# Fitting a helical minibinder to a dioxygenase subunit

The starting design is a 75-residue minibinder that lays its second helix across the beta subunit of biphenyl 2,3-dioxygenase from Pseudomonadota, with some support from its first helix.

Target sequence: MSEDAVREDAGVVSDDLRREIEAFYRTEILLLQGHRYRQWLELMDESIKYRVPVTTSTVNGLVAADDALGYYDEDLELLKARVAKLESKQSWVEQPTSRLRYFIQLLDLVHQPDGTIAASSNLLLYQHRWNLDQSFTGERNDVLMPIPGGFRLRSRLVVLDRQAFTEQGLSVFF

Starting binder: SEMEMLEARQMELHKQLAMLQMEIKMAEEAGDAAKAKKSEKMAEKVQAESERVFQMEMEVERRQKAARGGGLASQ

The early turns of the second helix meet the target's R129, W130 and L132. Its middle passes the loop around S171 and the target helix bearing R82 and K85, and its far end reaches the acidic D75 and E77. All structures here are computer models, and the effects on binding are predicted by scoring them, with nothing measured. Each mutant is compared with its parent, the best design up to that point.

## Along the second helix

What does E40N do to the binder glutamate that hydrogen bonds with the target's N131? Predicted binding is about the same, so the parent stays. The shorter, neutral asparagine only grazes the target's W130 and N131, which suggests that the original bond contributes little.

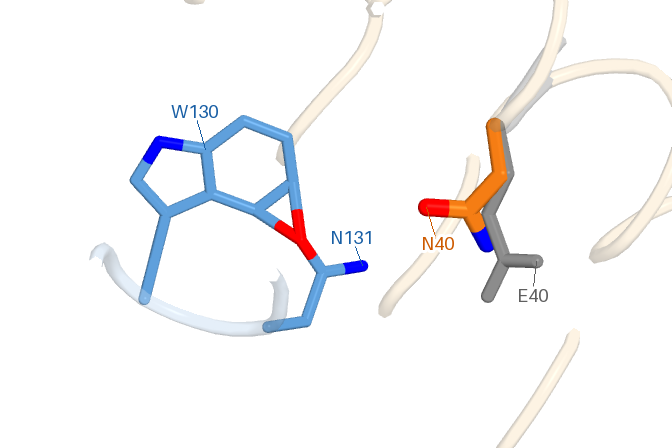
E40N beside target W130 and N131, with the old binder laid onto the new pose, the old side chain gray, the new one orange and target residues blue. The close-ups each come from a single predicted structure, whose polar contacts are dashed; the text counts only contacts that most of the models share.

How about E51T+F54V, in the middle of the helix? The binder's E51 forms a salt bridge with target R129, hydrogen bonds to S171 and touches Q168, while its F54 nestles among R82, K85, L86 and S171. This mutant is predicted to bind far more weakly and is dropped. Its pose is too uncertain for contacts to be read. Losing a charge pair and a large hydrophobic surface together probably removes too much support, though neither mutation can be blamed alone.

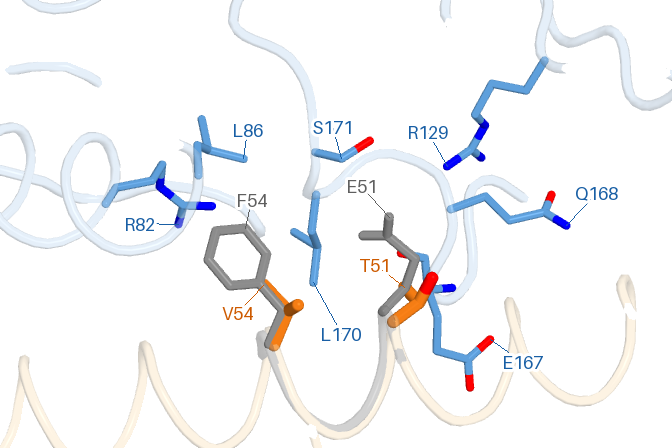
E51T+F54V laid onto the parent's pose, near target R82, L86, R129, Q168 and S171.

## Facing the target helix from E77 to K85

The binder's E61 rests against target A81 and K85, pairing with the lysine's charge. What happens with E61V? The score shows no real difference, and the parent is kept. Valine makes only faint contact with target L78 and A81, and the binder's L17 loses touch with W130. The salt bridge at position 61 appears dispensable.

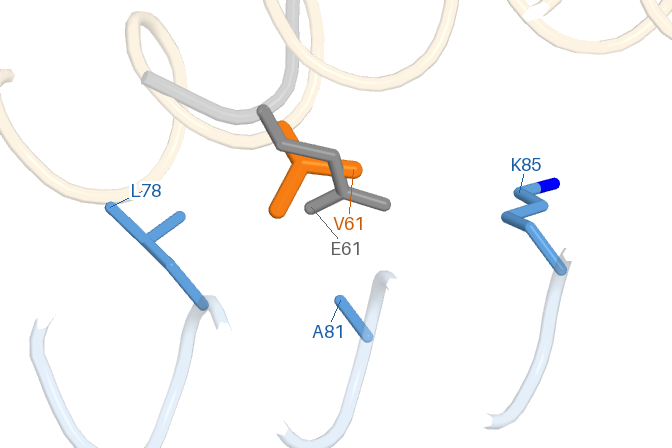
E61V with target L78, A81 and K85.

Does E7Q, which neutralizes the first helix's salt bridge partner for target K85, make a difference? The mutant is expected to bind about as well as the parent and is set aside. Glutamine just brushes K85, and the binder's E61 comes away from A81. With other binder acids nearby, K85 may have little need of this one.

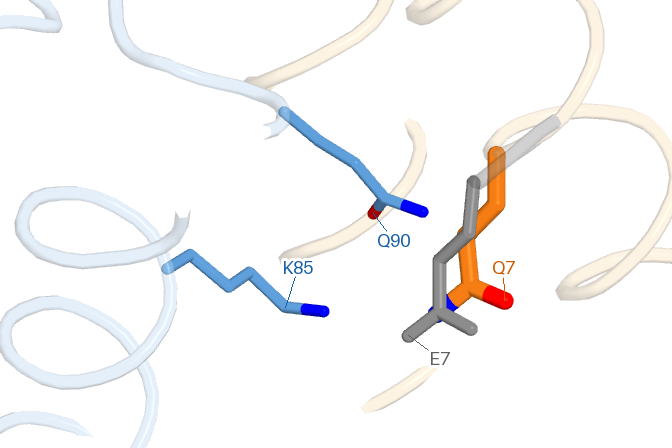
E7Q with target K85 and Q90.

What about K65S, where the binder's lysine lies against target L78 and forms salt bridges with D75 and E77? The prediction hardly moves, so lysine stays. Serine keeps only the L78 contact, and the bridge from binder E61 to K85 also goes. Charge pairs near the edge of an interface often gain little over contact with water, which may be the case here.

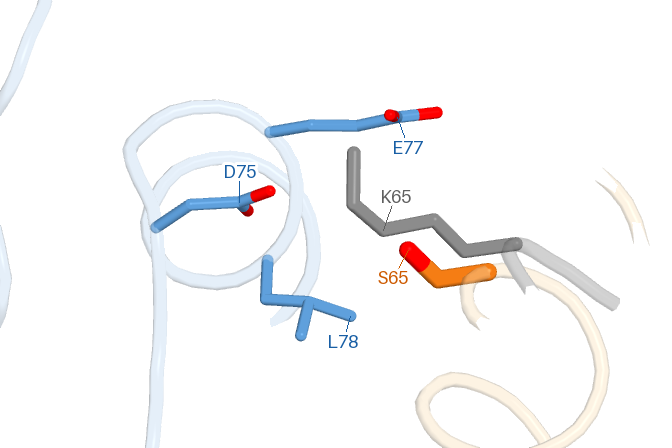
K65S with target D75, E77 and L78.

How does E61L fare, again replacing the binder glutamate that meets target A81 and K85? It is predicted to bind more tightly and becomes the parent. Leucine sits lightly against L78, A81 and K85, while the binder's E57 gains a salt bridge to K85 and its R62 reaches D73. Valine removes the same charge without benefit, so leucine's longer reach or greater preference for helices may be what matters. Its own sparse contacts do not explain the gain.

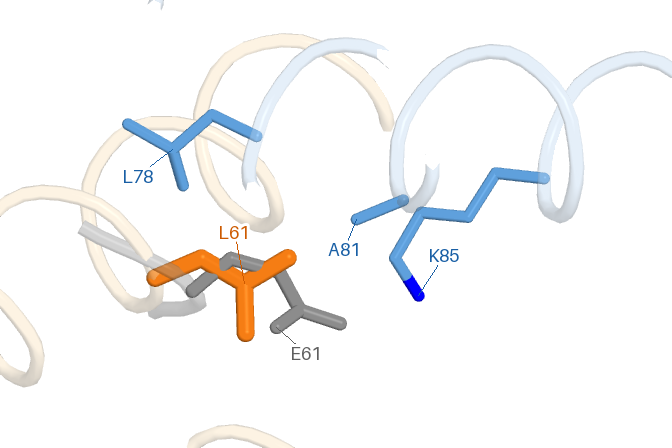
E61L with target L78, A81 and K85.

## Beside W130, L69 and L170

The binder's A43 touches the target's W130. What comes of lengthening it with A43M? Modelled binding is essentially unchanged, and alanine is retained. Methionine meets the same tryptophan, while the binder's Q21 gains a hydrogen bond to the E94 backbone and its M58 contacts L78. The cost of holding a flexible side chain still may offset the added contact.

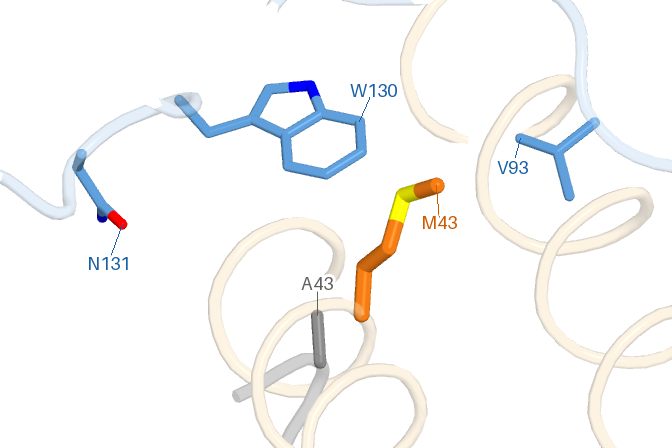
A43M with target V93, W130 and N131.

What is the effect of R62M? The binder's arginine hydrogen bonds to the target's G70 backbone, lies along D73 and L78 and pairs with E74, but it also sits near the positive R82. The mutant scores level with the parent and is not taken forward. Methionine contacts L69, D73 and L78, and the binder's Q21 touches E94. Relief from repulsion plausibly balances the lost polar bonds.

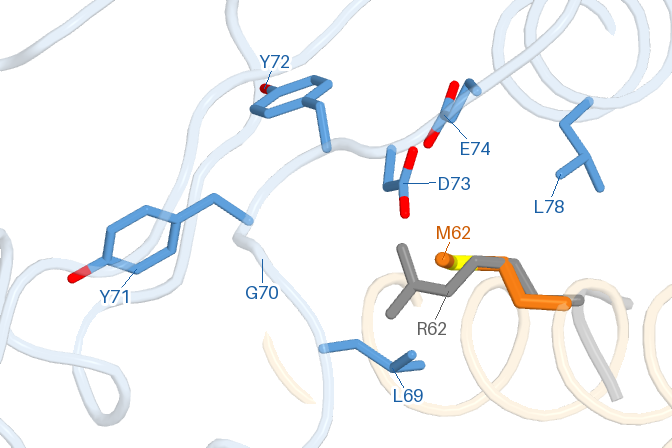
R62M with target L69, G70, D73, E74 and L78.

The binder's Q55 leans on the target's L170. Does a hydrophobic replacement, Q55I, change anything? Predicted affinity holds steady, so glutamine remains. Isoleucine also rests against L170 and finds no further partner, suggesting that hydrophobicity alone adds little here.

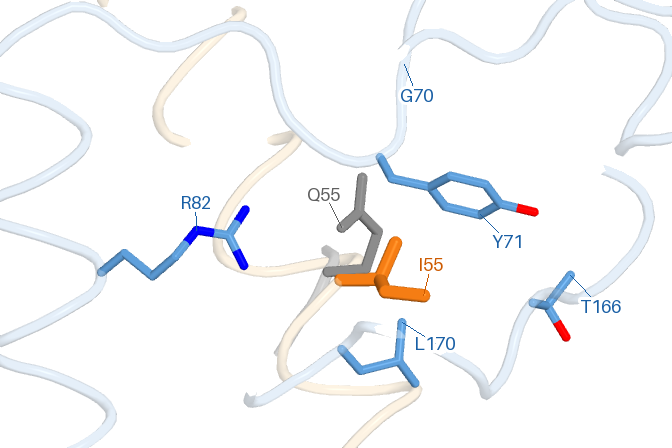
Q55I with target G70, Y71, R82 and L170.

## Around R129

What if E51D shortens the binder acid that pairs with target R129 and hydrogen bonds to S171? The mutant is superior by the score and takes over as parent. Aspartate keeps both interactions, adds a salt bridge to K89 and fits against G169. The binder's S50 and F54 also engage K89, and its R62 no longer crowds R82. A likely reading is that the shorter acid lets the helix settle where its charge can serve both R129 and K89.

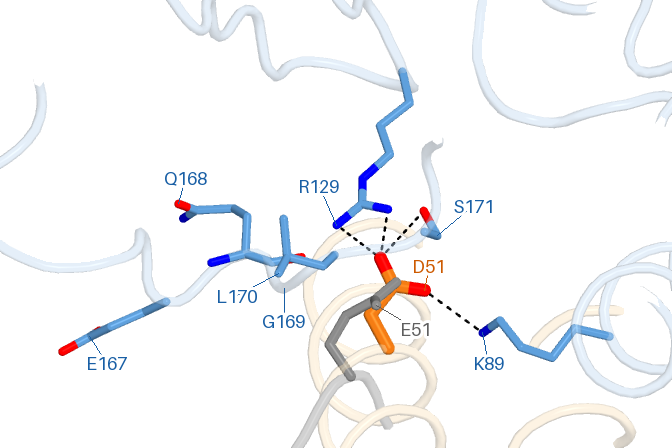
E51D with target K89, R129, G169 and S171.

Nearby, the binder's E44 pairs with target R129 and touches L132, and its Q47 also lies against R129. What follows when E44Q+Q47D moves the negative charge a turn along the helix? Tighter binding is predicted, and both mutations are carried forward.

D47 forms salt bridges with target K89 and R129 and hydrogen bonds to W130, while Q44 bonds to the W130 backbone and stays against L132. The first helix trades contacts: its K15 meets W92 and its Q21 bonds to the E94 backbone, but its M3 leaves K85 and its L17 leaves V93. The binder's S50 also gives up its bond to K89. The acid seems better placed at position 47, between basic residues, although the two mutations' contributions cannot be separated.

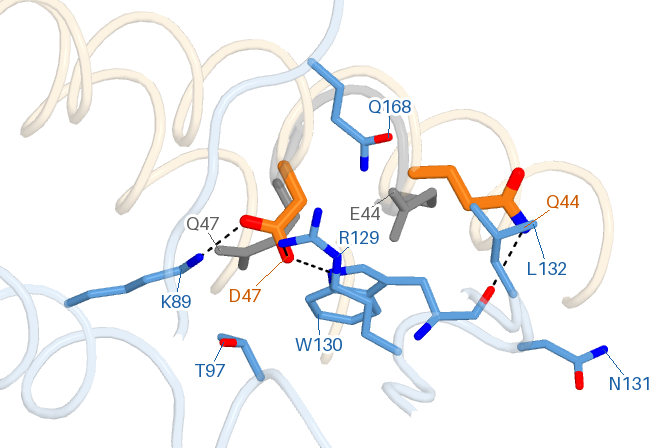
E44Q+Q47D with target K89, R129, W130 and L132.

## Between K85 and Y71

How does F54L play out, given that the binder's aromatic ring contacts target R82, K85, L86 and S171? The mutant is predicted to bind more tightly, making it the new parent. Leucine retains only the K85 contact, but the binder's Q55 now hydrogen bonds to the G70 backbone and meets Y71, and its E59 reaches L69. The smaller side chain may let this stretch of helix approach the target more closely. Smaller is not necessarily better, since valine appears here only in the poorly scoring E51T+F54V.

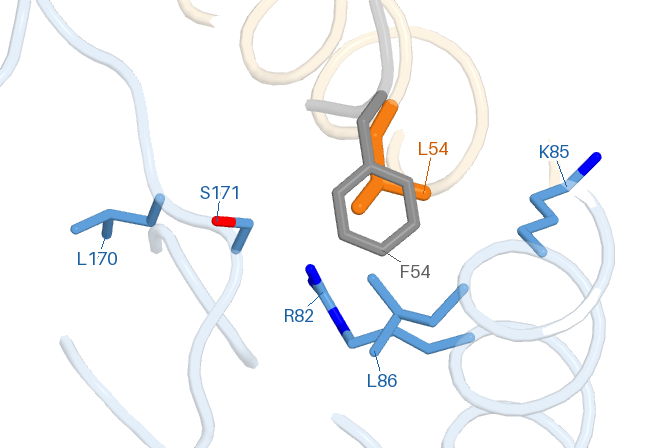
F54L with target R82, K85, L86, L170 and S171.

Does it matter if E57Q takes the charge off the binder glutamate that lies along target K85 and pairs with it? The score treats the two designs much alike, and the parent stands. Glutamine keeps the contact without the salt bridge, so this charge pair too is probably a minor contributor.

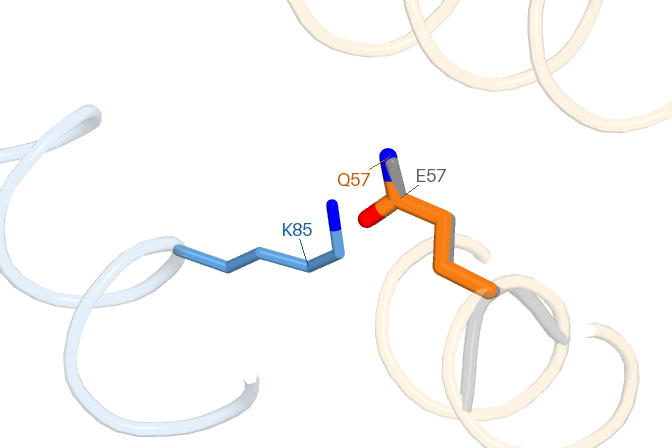
E57Q with target K85.

What does R52K+Q55V bring? The binder's R52 only skims target E167 and Q168, whereas its Q55 sits against Y71 and bonds to the backbone of G70 and Y71. Computed binding is about equal, and neither mutation is kept. K52 grazes E167, V55 grazes L170, and the binder's R62 regains its salt bridge with E74. That bridge may compensate for the lost backbone bonds, or those bonds may be worth little.

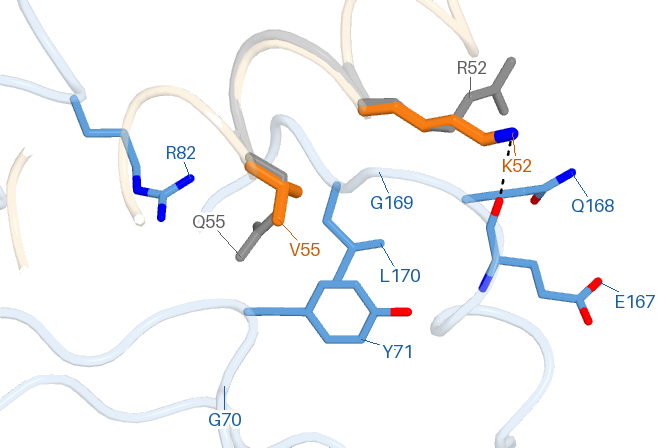
R52K+Q55V with target G70, Y71, E167, Q168 and L170.

## The backbone of the W130 loop

The binder's Q44 hydrogen bonds to the target's W130 backbone and touches L132. How does Q44R compare? It comes out even by the score, leaving the parent in place. Arginine bonds to the backbone of both W130 and N131 and lies against W130 and L132, while the binder's E59 loses L69. The position seems to accept either a neutral or a positive hydrogen bond donor.

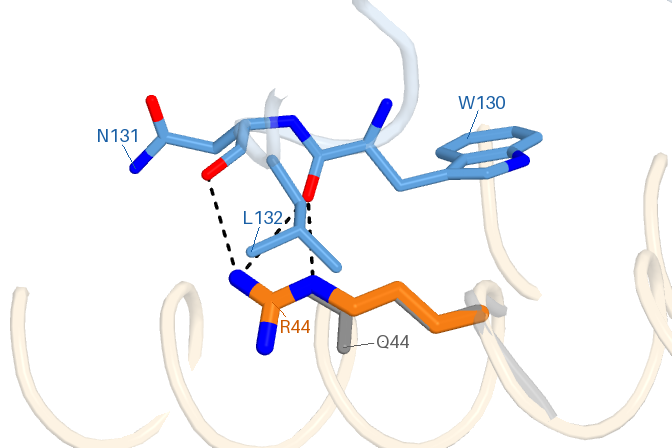
Q44R with target W130, N131 and L132.

## The interface as a whole

The best design of the series carries E44Q+Q47D+E51D+F54L+E61L. It is predicted to bind far more tightly than the start, and its interface is modelled with confidence.

Final binder: SEMEMLEARQMELHKQLAMLQMEIKMAEEAGDAAKAKKSEKMAQKVDAESDRVLQMEMEVLRRQKAARGGGLASQ

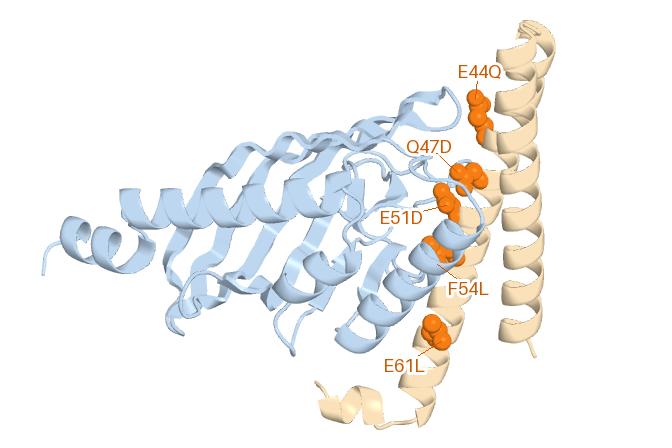
The whole final complex, with the target pale blue, the binder pale orange and side chains that differ from the start as orange spheres.

The predictions favor a helix that presents short acids at binder positions 47 and 51 to the target's basic patch at K89 and R129, with hydrogen bonds to W130 and S171. Alongside D47, either glutamine or arginine at position 44 suits the backbone of the W130 loop. Facing the target helix, leucine is preferred to phenylalanine at position 54 and to glutamate or valine at position 61.

Individual salt bridges to the target's K85, or to D75 and E77, appear to matter much less, and hydrophobic replacements at binder positions 43, 55 and 62 bring no predicted gain. The change to avoid is putting small, beta-branched residues at positions 51 and 54 together, which strips both the acid and much of the hydrophobic bulk from the center of the interface.